# Design review: an antibody Fv against Sporomusa Xre

The target is Xre, a helix-turn-helix transcriptional regulator from Sporomusa. The site is a largely helical surface with a hydrophobic centre and a polar, charged rim. All structures and outcomes described here are computed predictions, unverified by experiment.

Target sequence: MLGERLKQLREKKKLTQQEMANLLGIARGTYAHYEINSREPDNATLGRLADFFGVTTDELLGRQKNTQVDKEISQEELTKLFESLSPEEQKAFLIKHIIPILGDDHRSK

Starting Fv: VH: EVQLVESGGGLVKPGGSLKLSCAASGFTFSYYDMSWVRQTPEKRLEWVAMIDYDESKKYYPDSVKGRFTISRDNAKNTLYLQMSSLRSEDTAMYYCARGLFAPAFDYWGQGTLVTVSA VL: DIQMTQSPASQSASLGESVTITCLASQTIDTNLAWYQQKPGKSPQLLIYAARVLQDGVPSRFSGSGSGTKFSFKISSLQAEDFVSYYCQQYNPDSSTFGGGTKLEIK

Predicted complex (target, then binder):
């Protein structure tokens, strides 16, 4: 959901809701309603949020490039499975699935 | 790549008029608030105009209010500053600037020089 | 109109030293403050927004702090390229004002 993504990204940058609202030029209450999904930003605001956080609008909206198979497994099940892996297996999973998304492959040219 | 390119600066006599342009590329221009910021020969930075992304609001400091008009053409990706009743203290390098959100400016053009002298 | 008083106007320092630049706002601006670097002949570049948050790509030797009316900008371990000018800026939806600037010169 958009609101959960906004909260995660804002907290990762260590910004308060008030500071985020000040950057957007809106009231804190309006921004807080974005984070709880009771209001939606317009397309321009969504585009600026995506640019600011360095993500796509699809990533911000929670649309992922996946198959229907991926939707059969809950986040809780995936978290438990990941936590059951050895540290070596956890590293292998992150290398295989996460690092290509973050762009580390650009070093391999 | 975000680019902002100002043009239209030059030499003008006191009381004269000049229109500055800023061509924007590399981003969705209609999403962003835009501003003009000038730098005087003494190196002071002064904000002189801002316009909302949808043209709904325009803001000016008292020093230029009534003399300067900011406008934009979102179809042409162009920002404008119409200056009139120019004074010698308006001599400055004029920068086009993109607001990060509100007017914290993450991208600036190279500037266009306006010189007002008799 | 919110006035920003930036000090010092100029500062001499040596490579490897640390310097601190201060901005005082005439009324509270919460954390609505940005810091800019300007190299000679170039336009300003954003370094810090929200008083403390580094713009992407800015080295960690730059830092900012403060809220309300008093703000500080610090450069740790000065590099040769850091001996340029710096400006603070308060930002609001309907107005903005800059500090008077600080020129940093090598001793």

Binder residues are marked HC (heavy chain) or LC (light chain), and unmarked residues belong to the target. Numbering is sequential along each chain.

Leu23, Leu24, Leu49 and Phe52 form the centre of the site, where CDR-H3 lands. The other HC loops cover the rim around Asp42, Ala44, Arg48 and Asp51, while the LC meets Lys13, Glu19 and Asn22. Each variant is compared with the parent sequence, meaning the best design up to that point.

## 1. HC L100M

HC Leu100, in CDR-H3, rests against Phe52. The variant's predicted binding is judged about equivalent to that of the parent sequence, which is retained. Methionine makes the same contact, suggesting that either hydrophobic side chain serves.

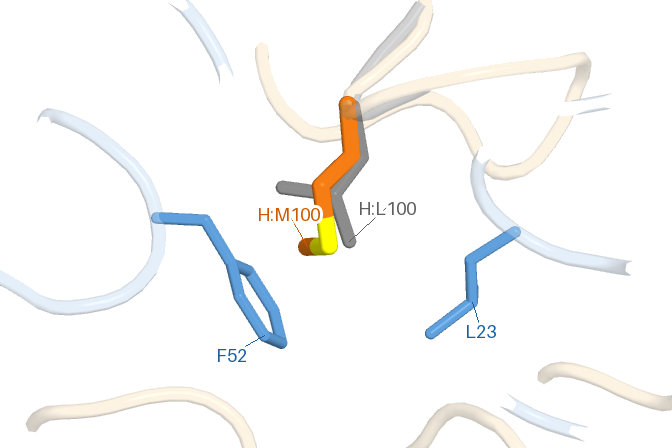
HC L100M beside Leu23 and Phe52, with the old side chain gray, the new one orange and target residues blue. The close-ups each come from a single predicted structure, whose polar contacts are dashed; only those that persist from model to model count as bonds in the text.

## 2. HC Y31D/Y53F and LC Y49R/R52S

HC Tyr31 touches Ala44 and Gly47, and HC Tyr53 hydrogen-bonds to Asp42. LC Tyr49 covers Leu23 and Phe52, while LC Arg52 pairs with Glu19 and bonds to the Lys14 backbone.

This variant is expected to bind far less tightly than the parent sequence and is dropped. It cannot be placed reliably on the target. A charge beside the hydrophobic centre and a lost salt bridge are plausible causes, but no substitution is isolated.

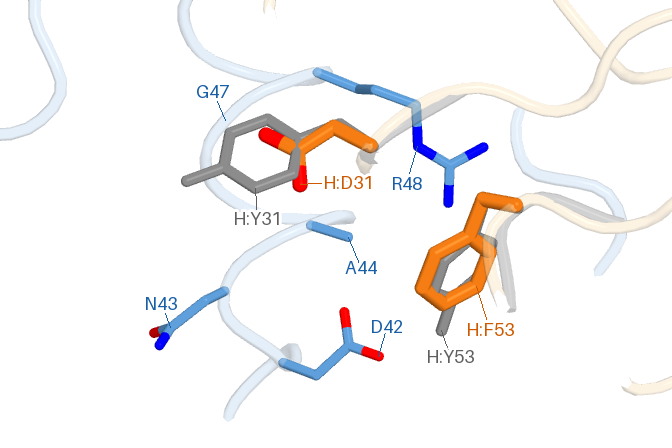
HC Y31D/Y53F laid onto the parent's pose, near Asp42, Ala44, Gly47 and Arg48.

## 3. HC F101L

HC Phe101, in CDR-H3, sits among Met20, Leu23, Leu24, Arg48, Leu49 and Phe52. The substitution makes the Fv a better predicted binder and is carried forward. Leucine gives up Met20 and Leu49, but neighbouring HC Ala102 now settles against Leu23. The smaller side chain may let the loop seat more comfortably.

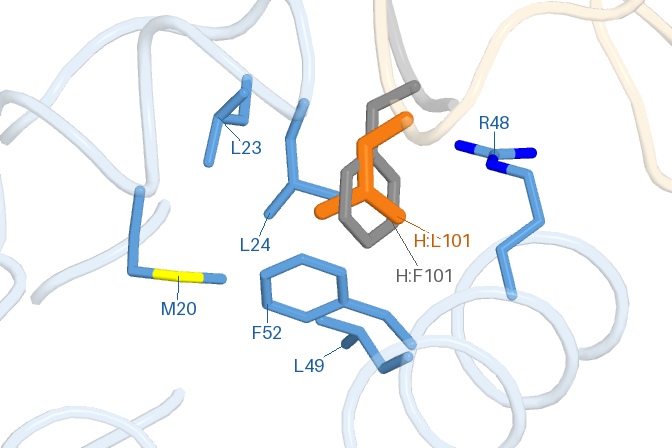
HC F101L among Met20, Leu23, Leu24, Arg48, Leu49 and Phe52.

## 4. HC Y31L/Y53W and LC Y49R/R52M

The two HC tyrosines flank Ala44, LC Tyr49 lies on Leu23 and Phe52, and LC Arg52 holds Lys14 and Glu19. If these substitutions are introduced, binding is predicted to weaken greatly, so the parent sequence stands. No dependable binding geometry emerges. As in variant 2, LC Y49R accompanies the loss of LC Arg52, which casts suspicion on those changes without clearing the others.

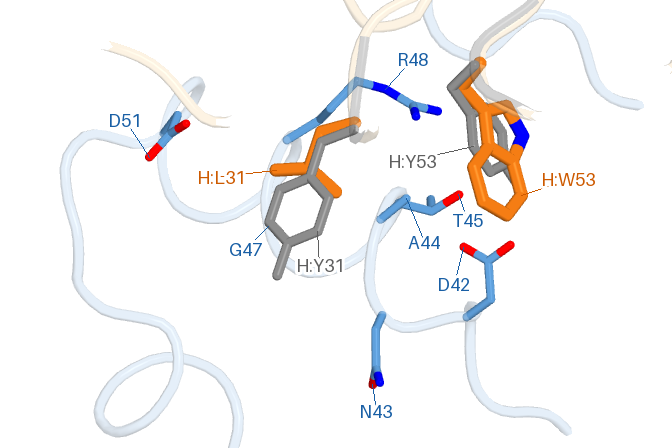
HC Y31L/Y53W laid onto the parent's pose, near Asp42, Ala44, Arg48 and Asp51.

## 5. HC Y32L

HC Tyr32, in CDR-H1, lies against Arg48 and hydrogen-bonds to Asp51. With leucine in place, modelled binding is far worse than for the parent sequence, and tyrosine stays. Leucine still touches Arg48, but the Asp51 bond disappears and HC Tyr53 loses its packing against Asp42. This rim position probably needs tyrosine's reach and polar tip.

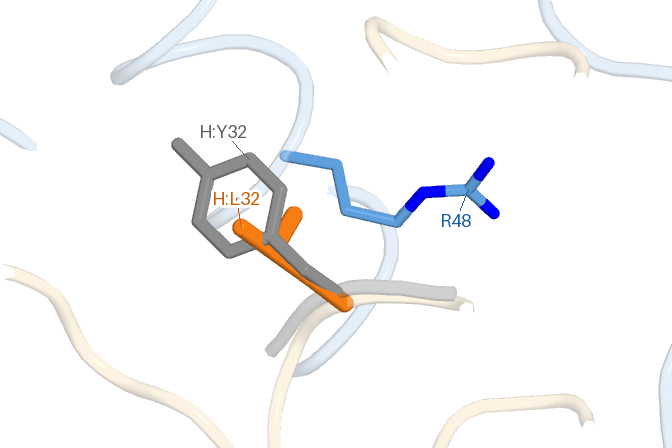
HC Y32L beside Arg48, with the parent laid onto the variant's pose.

## 6. HC Y32N

The same tyrosine, partner to Arg48 and Asp51, now becomes asparagine. Predicted binding is judged worse than that of the parent sequence, and the variant is set aside. The contacts lost are the same as with leucine, but HC Asp33 gains a salt bridge to Arg48, which may explain the milder penalty.

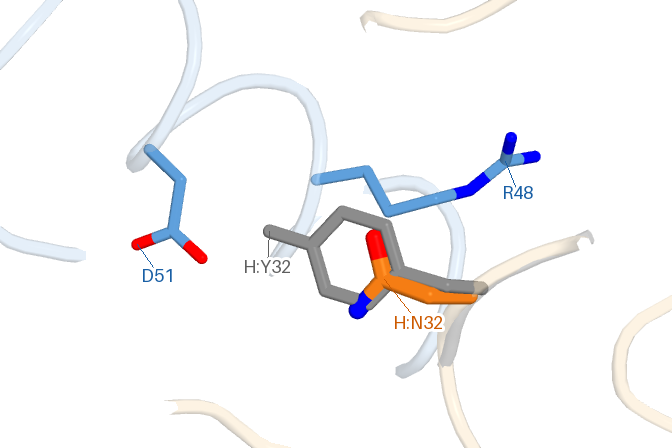
HC Y32N beside Arg48 and Asp51.

## 7. HC A102Y

HC Ala102, in CDR-H3, touches Leu23, and their backbones share a hydrogen bond. The variant is expected to bind about as well as the parent sequence and is not adopted. Tyrosine keeps the bond and shifts its packing to Leu24 and Gly25, while HC Leu101 gains a backbone hydrogen bond to Arg48. The contacts do not explain why these additions bring no benefit.

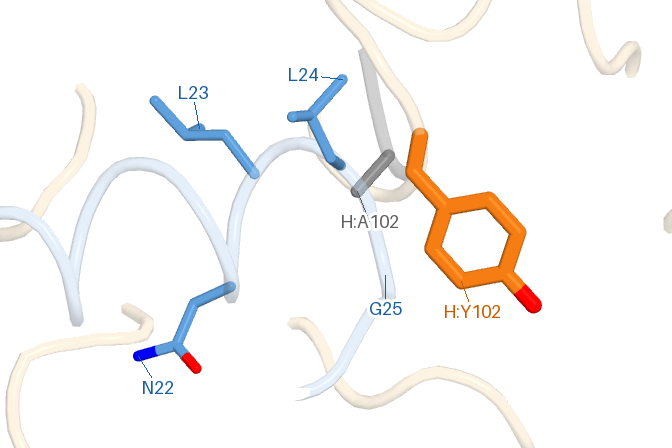
HC A102Y beside Asn22, Leu23, Leu24 and Gly25.

## 8. LC Y49F

LC Tyr49 is a framework residue that contacts Leu23 and Phe52. Removing its hydroxyl makes little difference to predicted binding, and the parent sequence is unchanged. Phenylalanine preserves both contacts, so the ring appears to be what matters.

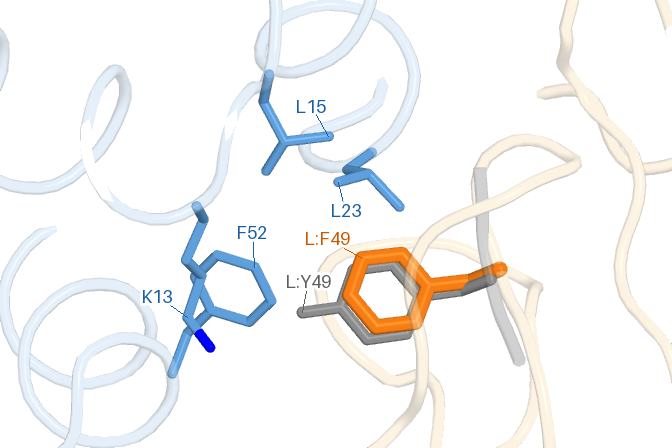
LC Y49F with Lys13, Leu15, Leu23 and Phe52.

## 9. HC S30T

HC Ser30, in CDR-H1, only grazes Ala44. If threonine is introduced, binding is predicted to stay about the same, so serine remains. Threonine is equally peripheral, probably leaving its extra methyl group little to touch.

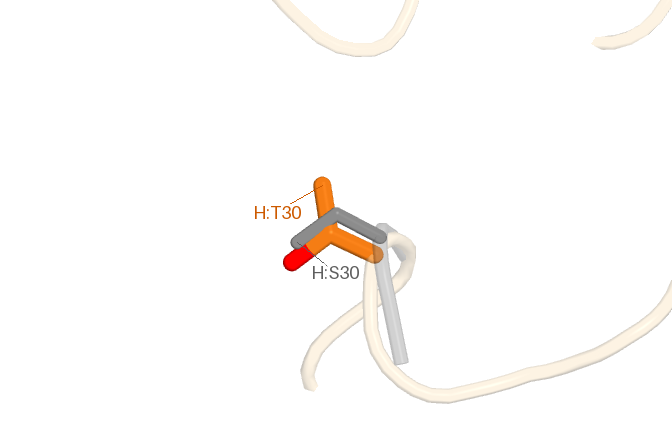
HC S30T, with no target residue close enough to be drawn.

## 10. HC Y53H/A102Y/P103L/A104V

HC Tyr53, in CDR-H2, hydrogen-bonds to Asp42 and leans on Asp42, Ala44 and Arg48. In CDR-H3, HC Ala102 meets Leu23, while HC Pro103 and HC Ala104 make no persistent target contact.

With these substitutions in place, the target is predicted to be engaged far better, and the variant becomes the parent sequence. HC His53 keeps the Asp42 bond and the Ala44 contact. HC Tyr102 lies over Leu24 and Gly25, HC Val104 brushes Leu23, and HC Leu103 finds no steady target partner. HC Leu101 now reaches Leu49 and forms the backbone bond to Arg48.

Since HC A102Y alone is neutral, the gain seems to require at least one of its companions, perhaps through a better-seated CDR-H3.

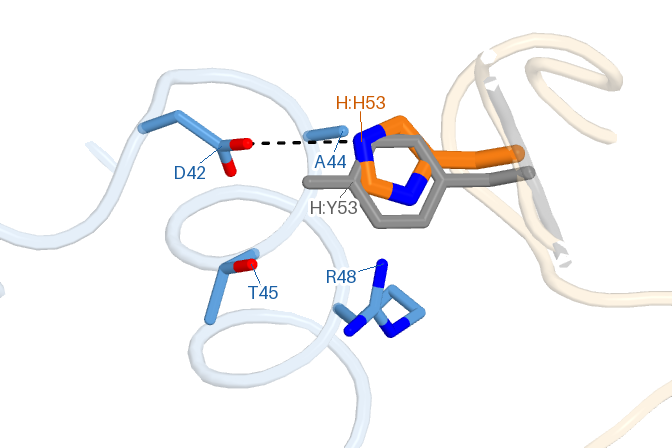
HC Y53H with Asp42, Ala44, Thr45 and Arg48.

## 11. HC H53Y/L101F/Y102A/V104A

HC His53 bonds to Asp42, HC Leu101 fills the centre, HC Tyr102 covers Leu24 and Gly25, and HC Val104 skims Leu23. Reverting them leaves only HC P103L on the starting design.

Predicted binding is judged far worse than that of the parent sequence, which is kept. HC Tyr53 and HC Phe101 regain their broader contacts, but the HC 101 backbone bond to Arg48 and the HC 102 packing on Leu24 and Gly25 vanish. HC P103L alone therefore seems insufficient.

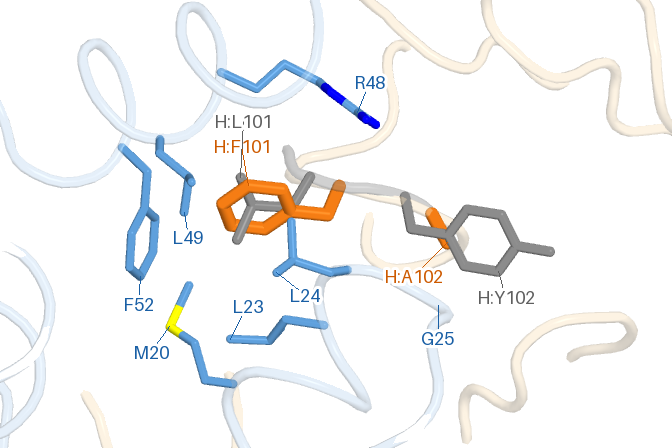
HC L101F/Y102A with Met20, Leu23, Leu24, Gly25, Arg48, Leu49 and Phe52.

## 12. HC L101G

HC Leu101 contacts Leu23, Leu24, Arg48, Leu49 and Phe52. The glycine variant is expected to bind less tightly than the parent sequence and is discarded. Only a glancing contact with Leu23 survives, and HC Tyr102 loses Leu24. Although leucine outperforms the larger phenylalanine, removing the side chain probably leaves the centre unfilled and the loop looser.

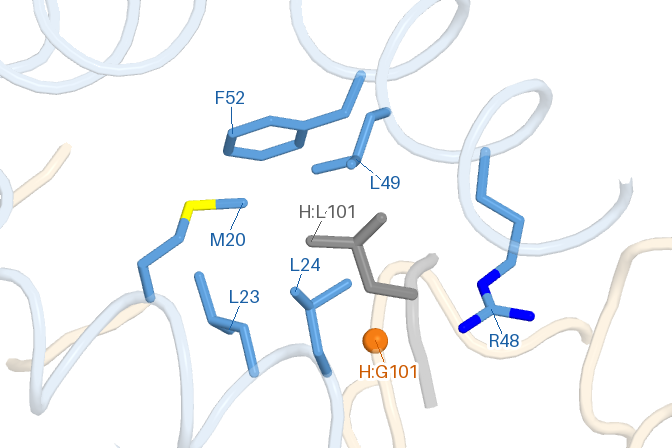
HC L101G among Met20, Leu23, Leu24, Arg48, Leu49 and Phe52.

## 13. HC Y31I/L100M

HC Tyr31 touches Ala44 and Gly47 and makes a backbone hydrogen bond to Arg48, while HC Leu100 meets Phe52. Together the substitutions improve predicted binding, and both are carried forward.

HC Ile31 keeps tyrosine's interactions and adds packing against Arg48, and HC Met100 stays on Phe52. HC Tyr32 now also presses against Asp51, though HC Tyr102 loses its backbone bond with Leu23. The earlier neutrality of HC L100M points toward the branched isoleucine fitting this helix better, but neither change is tested alone in this background.

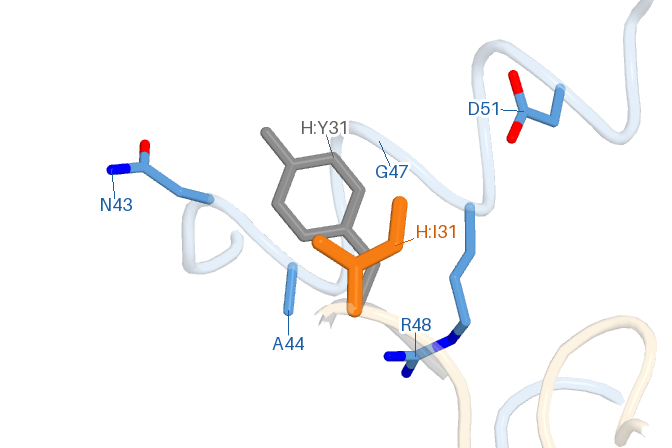
HC Y31I with Asn43, Ala44, Gly47, Arg48 and Asp51.

## 14. HC Y32E/L101D and LC T31R/Y91F

HC Tyr32 holds Arg48 and Asp51, and HC Leu101 occupies the centre. LC Thr31, in CDR-L1, hydrogen-bonds to Glu19, and LC Tyr91, in CDR-L3, touches Leu23.

If this set is introduced, binding is predicted to weaken sharply, so it is not kept. The modelled complex is too uncertain for contacts to be read. Burying aspartate among hydrophobic residues and placing glutamate near Asp51 are both likely liabilities, though their effects cannot be separated from the rest.

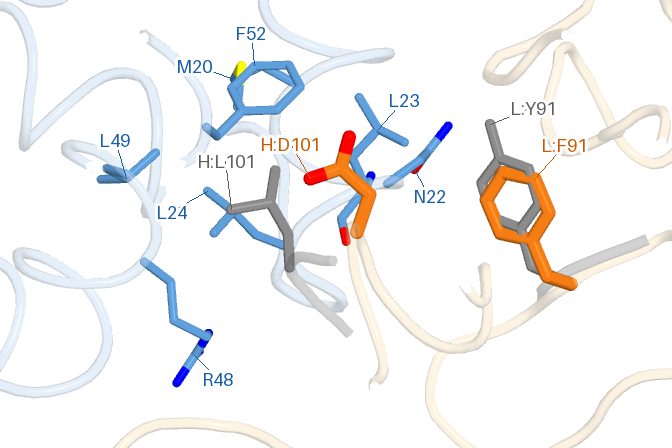
HC L101D and LC Y91F laid onto the parent's pose, near Asn22, Leu23, Leu24, Arg48 and Phe52.

## 15. LC T31A/Y49D

LC Thr31 bonds to Glu19, and LC Tyr49 now covers Leu15, Leu23 and Phe52. With both replaced, predicted engagement is far worse than for the parent sequence, which stands. The Fv has no well-defined placement. Alanine cannot make threonine's side-chain hydrogen bond, and aspartate would face a nonpolar patch; either or both may be responsible.

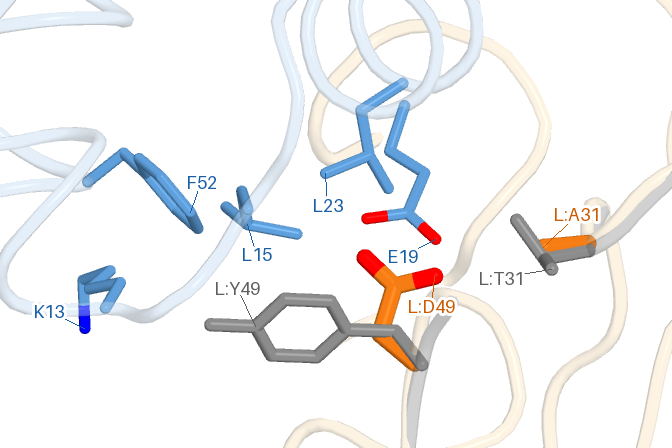
LC T31A/Y49D laid onto the parent's pose, near Lys13, Leu15, Glu19, Leu23 and Phe52.

## The resulting design

Variant 13 is the best overall, carrying HC Y31I/Y53H/L100M/F101L/A102Y/P103L/A104V with an unchanged LC. It is predicted to bind far better than the starting design, and its interface is modelled with confidence.

Final Fv: VH: EVQLVESGGGLVKPGGSLKLSCAASGFTFSIYDMSWVRQTPEKRLEWVAMIDHDESKKYYPDSVKGRFTISRDNAKNTLYLQMSSLRSEDTAMYYCARGMLYLVFDYWGQGTLVTVSA VL: DIQMTQSPASQSASLGESVTITCLASQTIDTNLAWYQQKPGKSPQLLIYAARVLQDGVPSRFSGSGSGTKFSFKISSLQAEDFVSYYCQQYNPDSSTFGGGTKLEIK

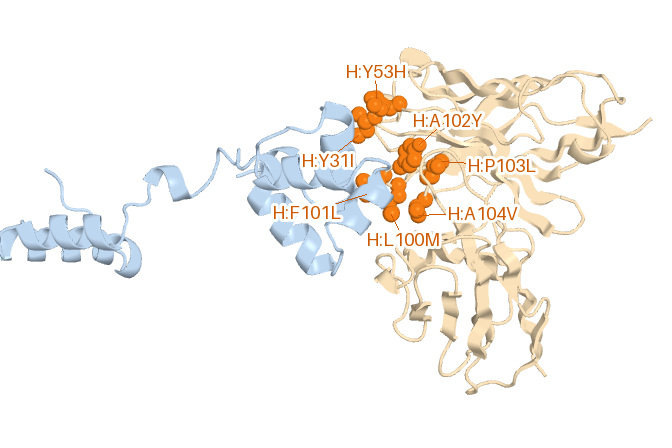
The final complex, with the target pale blue, the binder pale orange and side chains that differ from the start as orange spheres.

## What this target wants

The predictions favor a medium-sized hydrophobic anchor at HC 101, where leucine suits the centre better than phenylalanine or glycine. Beside it, HC 100 accepts leucine or methionine against Phe52, and LC 49 accepts tyrosine or phenylalanine over Leu23 and Phe52.

On the rim, they favor HC Tyr32, which spans Arg48 and Asp51 as neither leucine nor asparagine does. HC Ile31 is favored alongside HC Met100. HC His53, HC Tyr102, HC Leu103 and HC Val104 are supported as a group and are best transferred together. The final model also retains LC Thr31 and LC Arg52 at Glu19, LC Asn32 at Asn22, LC Asp56 at Lys13 and LC Tyr91 at Leu23, although none is tested alone.

The predictions argue against emptying HC 101 or giving up the bond to Asp51. Every variant with a charge at LC 49 or HC 101 also fares far worse, always alongside other substitutions. The favored pattern keeps side chains over the centre hydrophobic or aromatic and reserves charges for complementary partners on the rim.